Interviewer: The target is a 4Fe-4S ferredoxin-type domain-containing protein from Flavobacteriales: MFIISFQRKKCIGCNYCIESSPLHFKMSKTDGKSFLLNSIKKKNFYILKTNNYFTYLKCKIASTICPVNIIKLFYINCFIKN

The starting antibody Fv, with its heavy chain (HC) and light chain (LC) each numbered sequentially, is: VH: QVQLVQSGAEVKKPGSSVKVSCKASGGTLDFVRLSWVRQAPGQGLEYLGYIFPLTLITNYNEKFKGRVTITADKSTSTAYMELSSLRSEDTAVYYCARQNPPPLYGGTGEFVWGQGTMVTVSS VL: DVVMTQSPLSLPVTLGQPASISCRSSQSVQVSPGLGLFNWFQQRPGQSPRRLIYKASNRDSGVPDRFSGSGSGTDFTLKISRVEAEDVGVYYCMQDRKKPHTFGQGTKLEIK

Predicted structure:
Amino acid sequence: MFIISFQRKKCIGCNYCIESSPLHFKMSKTDGKSFLLNSIKKKNFYILKTNNYFTYLKCKIASTICPVNIIKLFYINCFIKN
Amino acid sequence: QVQLVQSGAEVKKPGSSVKVSCKASGGTLDFVRLSWVRQAPGQGLEYLGYIFPLTLITNYNEKFKGRVTITADKSTSTAYMELSSLRSEDTAVYYCARQNPPPLYGGTGEFVWGQGTMVTVSS
Amino acid sequence: DVVMTQSPLSLPVTLGQPASISCRSSQSVQVSPGLGLFNWFQQRPGQSPRRLIYKASNRDSGVPDRFSGSGSGTDFTLKISRVEAEDVGVYYCMQDRKKPHTFGQGTKLEIK
């Protein structure tokens, strides 16, 4: 399972993630910051959990391009515990 | 090392259009903005707009609304800028530039300019 | 549009002396402390521009360490610690925080 974490509070509104990965990131009309689609807000983070490798690859492009490095990707193995 | 090679100088009449090409060699256009900037004789730099070739998303300076069109062809690594309804004040050198996102850590973003294309608009 | 205002517009400097160019934006181009989407470019006579500074204070590859950028919010400065003959040209600030991206008017650096 892949986890995409987006620390929106630190977004600078440059739109690089939106332009590189428009299926997963959109501009908020309210504050001009980016928004990670289908994510769940947890305090100052937006979390998207997915098994879709295509989503992971597209969000990895956005993570690489982000000038403030606030899009993080993690892999979780849900079967390592009893 | 990426190089940007632009098409040759053009002389145009008022009311016509010009299309300038910008070909990347030694690299790709996939993960960068490609910007167009002009400079009238003896004047400063003026930003026209950009395209993100990976997705073909564009952004234009509203000063040129309806007159500028920026396109890209990923298969040839070439971007294009078309300016319509030309006027004498459009006489300028037109540059393409590969605009990387500012690097956060440990890297130098490449910022590469083409050699420029002189466009002269006269009757 | 964000208006970028440079000062001075003409800068005669004696070789080996320091030079300083100011740029003020009509709106903040800083997003967080230390992170301004702000650039400095140099255009030598007859050449295409080249980037000197990105993110307000970071030197581009191959730029001599006598060039430095600083500033935040709306006020930014390019400094040259010791001007050399090769530094002659026009210097532009540019913001890429807000659309459209905009340049300052340029500062012509000359050796007096």

Designer: Every structure here, and every gain, loss or tie in binding, is computed rather than measured.

Interviewer: Would leucine in place of HC Phe31 be worth keeping?

Designer: Yes, predicted binding improves. In CDR-H1, the phenylalanine rests against target Ile61, while the smaller leucine only grazes target Ile61 and Ile65. The new contacts are elsewhere: LC Ser32 and LC Lys55 hydrogen-bond to the target backbone at Cys11 and Pro67, respectively, and LC Lys99 forms a salt bridge with target Glu19. Less bulk may let the antibody settle more comfortably. This design becomes the current lead.

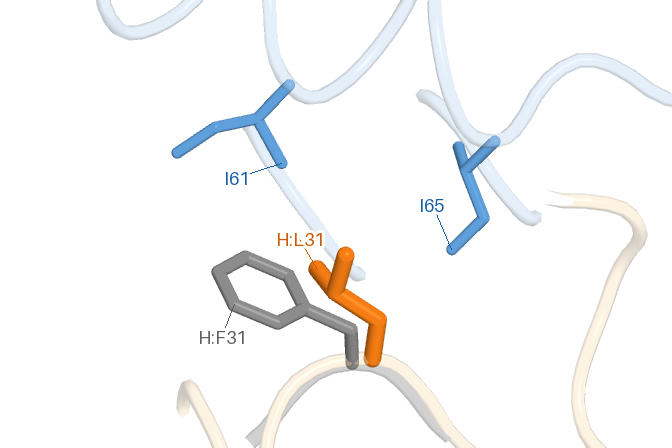
Leucine in place of HC Phe31, with the old side chain gray, the new one orange, and target Ile61 and Ile65 blue. These views use one predicted model apiece and draw its polar contacts as dashes; the description keeps to bonds found in a majority of the models.

Interviewer: Which way does isoleucine in place of HC Pro101 shift affinity?

Designer: Downward; predicted affinity drops sharply. This CDR-H3 proline sits against target Tyr16 and Ile65, and with isoleucine no reliable bound arrangement emerges. Both residues are nonpolar, but proline also restrains the backbone, so the loop may depend on its shape and stiffness. The proline stays.

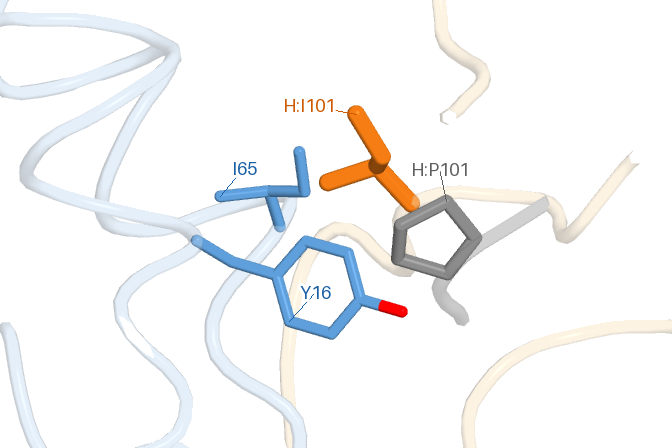
Isoleucine in place of HC Pro101, overlaid on the earlier pose, with target Tyr16 and Ile65.

Interviewer: I only have budget for designs that improve binding. Does phenylalanine in place of LC Leu37 qualify?

Designer: It qualifies; computed binding goes up. The leucine, in CDR-L1, touches target Ile12 and Cys14. Phenylalanine touches target Ile12 and Pro67, and the pose shifts. HC Pro102 now meets target Tyr16, HC Pro103 meets target Pro67, and LC Arg97 hydrogen-bonds to the backbone of target Ile12, while LC Val31, Ser32 and Leu35 each give up a contact. The broad ring plausibly bridges two nonpolar loop residues on the target and helps seat CDR-H3. This becomes the current lead.

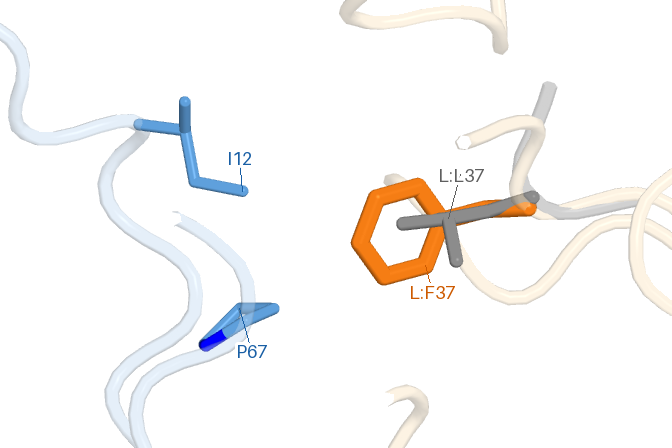
Phenylalanine in place of LC Leu37, with the old binder overlaid on the new pose beside target Ile12 and Pro67.

Interviewer: If lysine in place of HC Arg33 were adopted, would it be worth keeping?

Designer: No, predicted binding declines steeply. This CDR-H1 arginine hydrogen-bonds to the backbone of target Cys14, lies against target Tyr16 and hydrogen-bonds to it, and forms a salt bridge with target Glu19. The lysine design cannot be placed with confidence. Lysine keeps the charge, but its single amino group probably cannot serve as many partners as arginine's flat, branched guanidinium group.

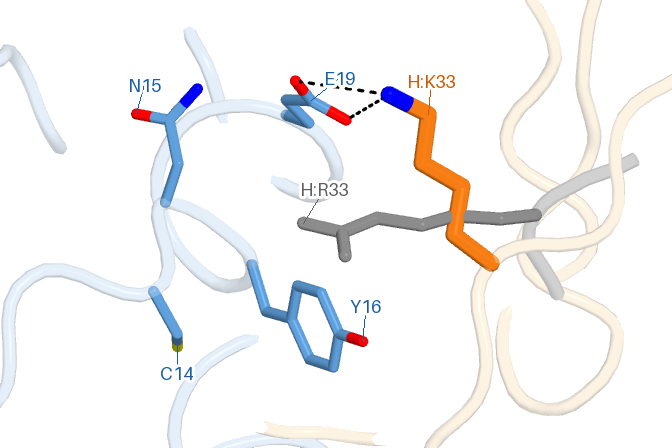
Lysine in place of HC Arg33, with target Cys14, Asn15, Tyr16 and Glu19.

Interviewer: Predict how isoleucine in place of LC Gly36 moves affinity.

Designer: In neither direction; expected affinity is about the same. Neither residue makes a lasting target contact from this CDR-L1 position. Nearby, LC Leu35 gains contact with target Pro67, while LC Arg97 loses its hydrogen bond to target Ile12, and those changes may offset each other. The current lead keeps its glycine.

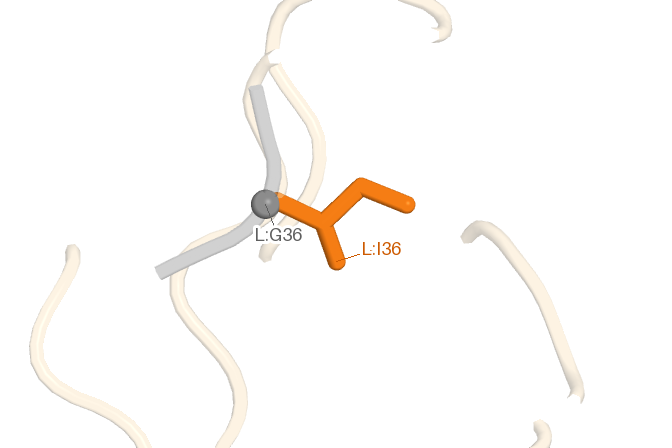
Isoleucine in place of LC Gly36, with no target residue close enough to be drawn.

Interviewer: Does tryptophan in place of HC Arg33 earn a share of my budget?

Designer: It doesn't; modelled binding goes far down. Tryptophan lies against target Tyr16 and Ile65 but makes none of arginine's hydrogen bonds, nor its salt bridge. HC Phe52, Thr55 and Pro102 also lose packing contacts. LC Lys99 pairs with target Glu19 and LC His101 hydrogen-bonds to target Tyr16, apparently without making up the difference. A bulky neutral ring seems poorly suited to this polar network, so arginine stays.

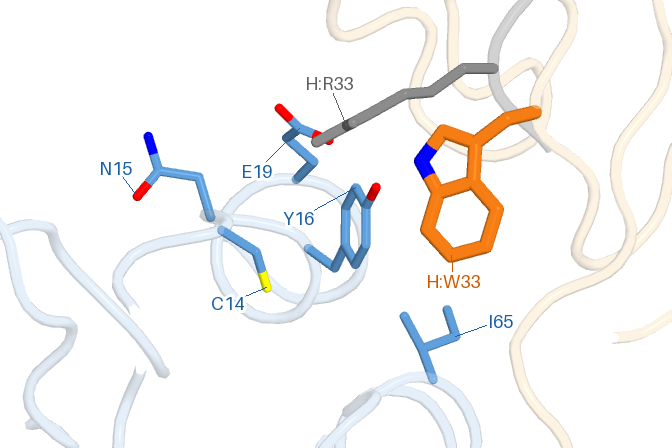
Tryptophan in place of HC Arg33, with target Cys14, Asn15, Tyr16, Glu19 and Ile65.

Interviewer: Is arginine in place of LC Phe37 a replacement to keep?

Designer: No, binding is predicted to be much weaker. The phenylalanine covers target Ile12 and Pro67, whereas arginine yields no dependable pose. Those target side chains offer nothing to balance a positive charge, so burying one against them is probably costly.

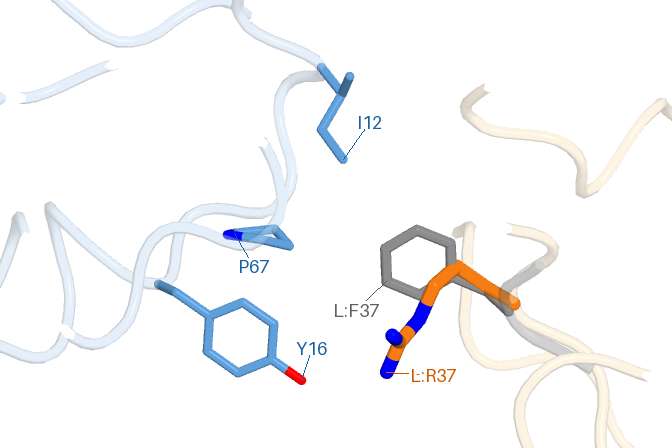
Arginine in place of LC Phe37, overlaid on the earlier pose, with target Ile12, Tyr16 and Pro67.

Interviewer: Where does leucine in place of HC Thr55 take affinity?

Designer: Downward, and by a wide margin in the predictions. This CDR-H2 threonine hydrogen-bonds to the backbone of target Glu19 and fits against target Ser20 and Pro22, where a helix gives way to a loop. The leucine design has no trustworthy bound structure. Leucine is larger and lacks a hydroxyl, so it may both crowd the site and forfeit the hydrogen bond. The current lead stands.

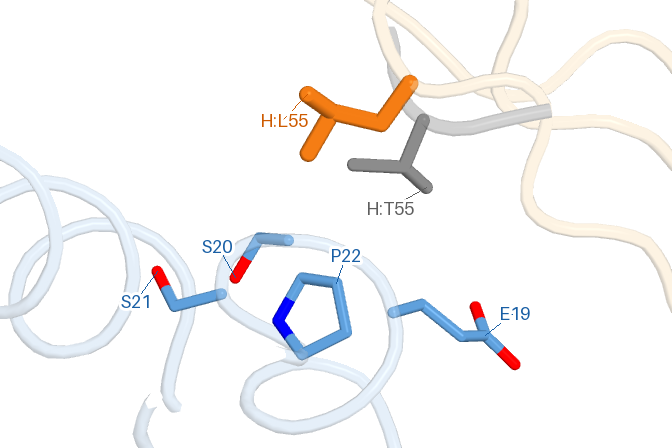
Leucine in place of HC Thr55, overlaid on the earlier pose, with target Glu19, Ser20, Ser21 and Pro22.

Interviewer: Take isoleucine in place of HC Phe52 together with tyrosine in place of LC Arg97. Does that pair qualify for the budget?

Designer: It doesn't; computed binding falls heavily. HC Phe52, in CDR-H2, spreads over target Glu19, Ser20 and Ile65, and LC Arg97, in CDR-L3, hydrogen-bonds to the backbone of target Ile12. With both replaced, the antibody's placement is uncertain. Isoleucine may cover less surface, and tyrosine may miss the backbone bond, but their effects cannot be separated here. Neither is carried forward.

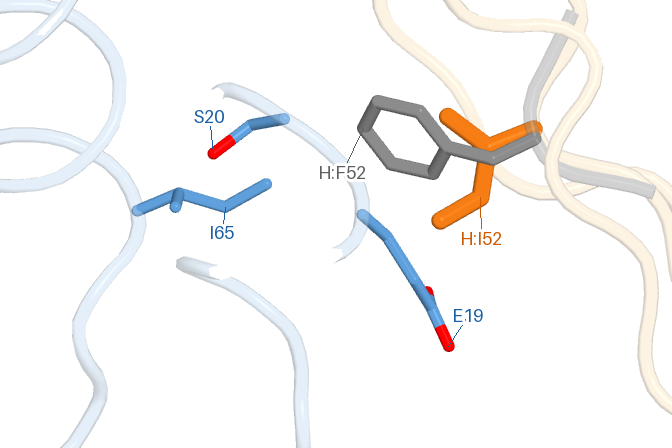
Isoleucine in place of HC Phe52, overlaid on the earlier pose, with target Glu19, Ser20 and Ile65.

Interviewer: Would proline in place of HC Asn100, along with aspartate in place of LC Gly34, be worth adopting?

Designer: Yes, predicted binding improves. At HC position 100 in CDR-H3, asparagine and proline both just brush target Tyr16. At LC position 34 in CDR-L1, neither residue holds a target contact. LC Leu35 gains contact with target Pro67, but that also happens in the neutral design with isoleucine at LC position 36, so the contacts do not fully explain the gain. Proline might stiffen CDR-H3 in a useful shape, though neither replacement can be credited alone. Both enter the current lead.

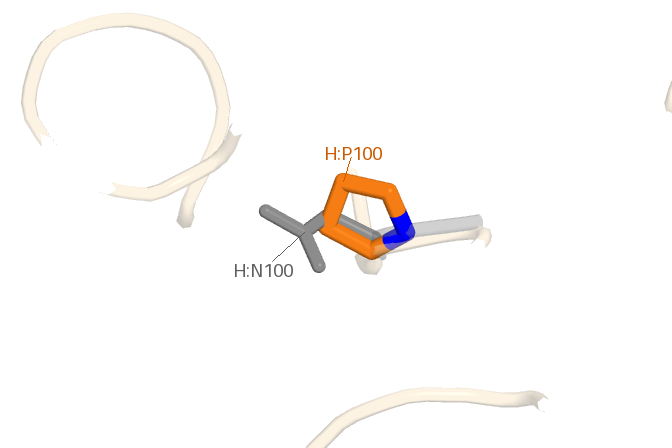
Proline in place of HC Asn100, with no target residue close enough to be drawn.

Interviewer: Predict the direction for histidine in place of HC Thr55 combined with isoleucine in place of HC Pro102.

Designer: Downward; affinity is expected to drop greatly. The threonine has its backbone hydrogen bond to target Glu19, and the CDR-H3 proline nestles against target Tyr16 and Pro67. No convincing complex emerges for the new pair. Histidine may be too large for the threonine's niche, and isoleucine may loosen the loop. Either or both could be responsible, and neither is kept.

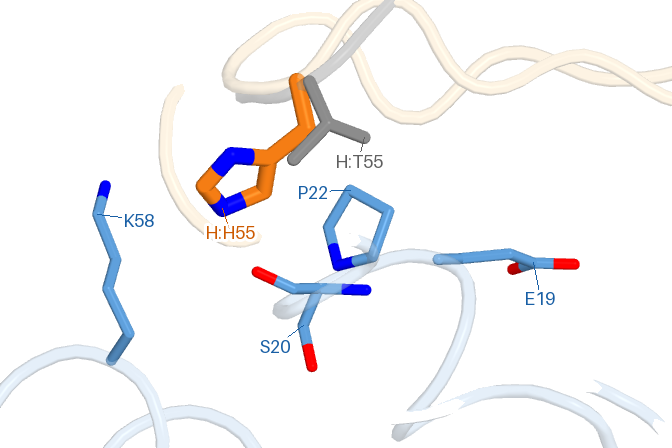
Histidine in place of HC Thr55, overlaid on the earlier pose, with target Glu19, Ser20, Pro22 and Lys58.

Interviewer: On the current lead as it now stands, does lysine in place of HC Arg33 merit funding?

Designer: It doesn't; predicted binding again goes far down. Arginine still ties together target Cys14, Tyr16 and Glu19, and lysine again leaves the pose unresolved. The same result in two backgrounds suggests that positive charge alone is not enough here.

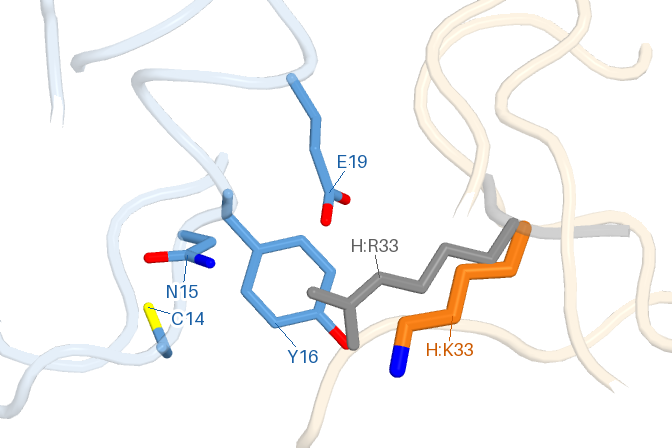
Lysine in place of HC Arg33, overlaid on the earlier pose, with target Cys14, Asn15, Tyr16 and Glu19.

Interviewer: Is valine in place of HC Leu31 worth keeping?

Designer: Not especially; modelled binding barely changes. In the current lead, leucine rests on target Ile65, while valine touches both Ile61 and Ile65 on that target helix. Either aliphatic side chain seems to suit this nonpolar patch, and an added contact need not bring an advantage. Leucine stays.

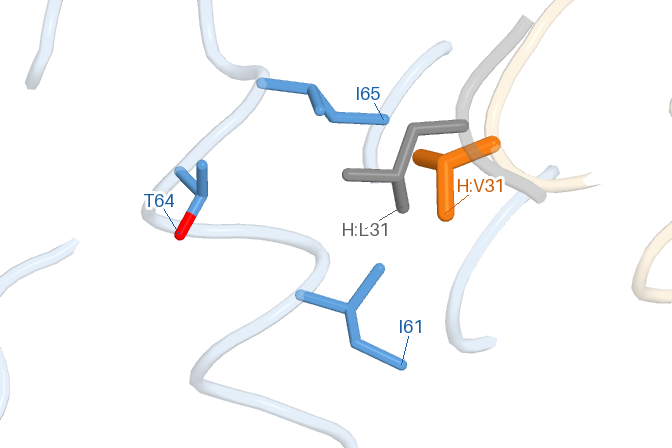
Valine in place of HC Leu31, with target Ile61, Thr64 and Ile65.

Interviewer: Which way does affinity move with histidine in place of HC Arg33?

Designer: Downward; the predicted loss is large. Histidine keeps contact with target Tyr16 and hydrogen-bonds to target Glu19, but arginine's salt bridge and its hydrogen bonds to target Cys14 and Tyr16 are gone. LC Lys99 picks up a salt bridge with target Glu19 without rescuing the design. Shorter and mostly uncharged, histidine appears to do only part of arginine's job.

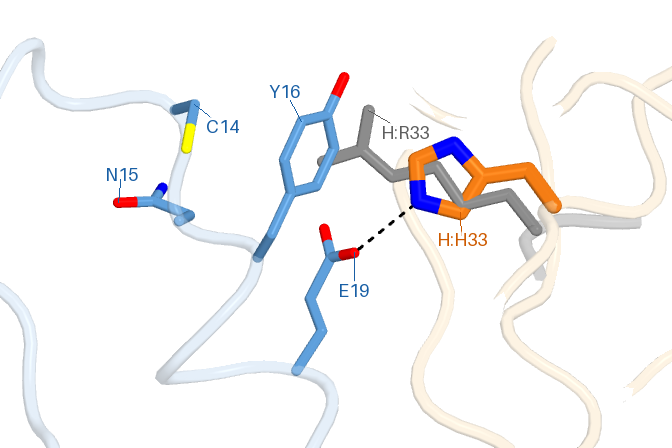
Histidine in place of HC Arg33, with target Cys14, Asn15, Tyr16 and Glu19.

Interviewer: Does tyrosine in place of HC Phe52 make the budget?

Designer: It doesn't; computed binding goes down sharply. Tyrosine still lies against target Glu19 and Ser20 but no longer meets target Ile65. Across the interface, LC Val31 loses contact with target Ile12, and LC Arg97 and LC Lys99 lose their hydrogen bonds to the target backbone at Ile12 and Cys14, although LC Leu35 gains contact with target Val68. The added hydroxyl may fit poorly near the nonpolar helix face and nudge the antibody enough to disturb the LC. Phenylalanine stays.

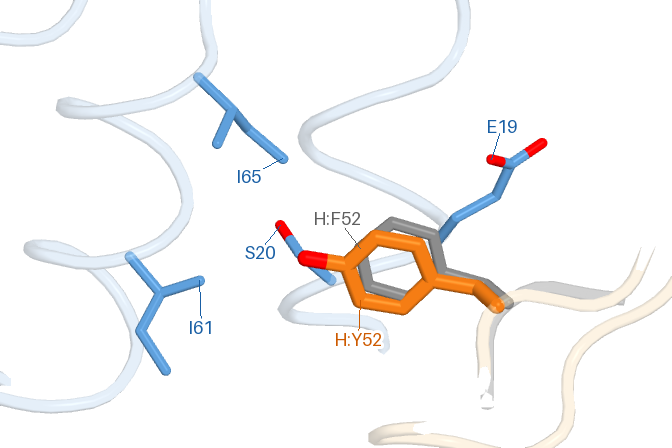
Tyrosine in place of HC Phe52, with target Glu19, Ser20, Ile61 and Ile65.

Interviewer: If leucine in place of HC Pro101 and leucine in place of HC Pro102 were adopted together, would they be worth keeping?

Designer: No, predicted binding declines severely. Both prolines press against target Tyr16, with HC Pro101 also reaching target Ile65 and HC Pro102 reaching target Pro67. The leucine pair gives no reliable pose. Each replacement's share is unknown, but the result fits the idea that this loop needs proline's compact, constrained shape as well as its nonpolar surface. The current lead is unchanged.

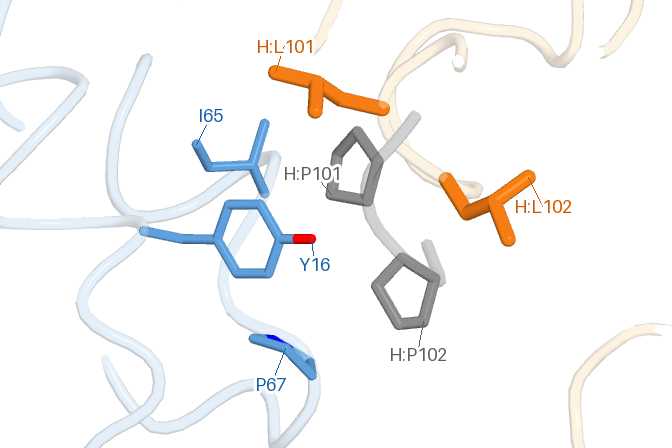
Leucines in place of HC Pro101 and HC Pro102, overlaid on the earlier pose, with target Tyr16, Ile65 and Pro67.

Interviewer: Which design comes out best overall?

Designer: The one with leucine in place of HC Phe31, proline in place of HC Asn100, aspartate in place of LC Gly34 and phenylalanine in place of LC Leu37. Its predicted binding is far better than the starting antibody's, and its interface is modelled with confidence. Its sequence is: VH: QVQLVQSGAEVKKPGSSVKVSCKASGGTLDLVRLSWVRQAPGQGLEYLGYIFPLTLITNYNEKFKGRVTITADKSTSTAYMELSSLRSEDTAVYYCARQPPPPLYGGTGEFVWGQGTMVTVSS VL: DVVMTQSPLSLPVTLGQPASISCRSSQSVQVSPDLGFFNWFQQRPGQSPRRLIYKASNRDSGVPDRFSGSGSGTDFTLKISRVEAEDVGVYYCMQDRKKPHTFGQGTKLEIK

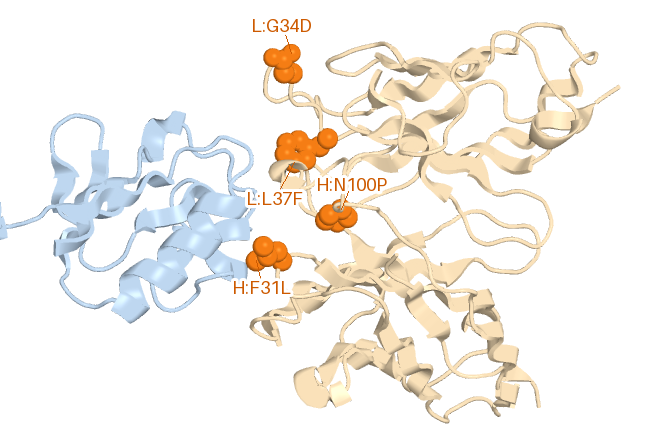
The whole final complex, with the target pale blue, the binder pale orange and the side chains that differ from the start as orange spheres.

Interviewer: What does this target want from a binder?

Designer: The predictions favor arginine at HC position 33, linking target Cys14, Tyr16 and Glu19. Lysine, histidine and tryptophan all fall far short. Around target Glu19, Ser20 and Pro22, they favor phenylalanine at HC position 52 and a small hydrogen-bonding threonine at HC position 55. HC Tyr50 and Ile57 also contact that patch, though no design varies them.

On the nonpolar surfaces, they favor a proline-rich CDR-H3 against target Tyr16, Ile65 and Pro67, phenylalanine at LC position 37 spanning target Ile12 and Pro67, and leucine or valine at HC position 31 beside target Ile65. LC Arg97 and Lys99 add hydrogen bonds to the target backbone, while HC Pro100 and LC Asp34 are supported only as a pair.

The predictions argue against a positive charge at LC position 37, a bulkier residue at HC position 55, even one added hydroxyl on HC Phe52, and exchanging the CDR-H3 prolines at HC positions 101 and 102 for branched aliphatic residues.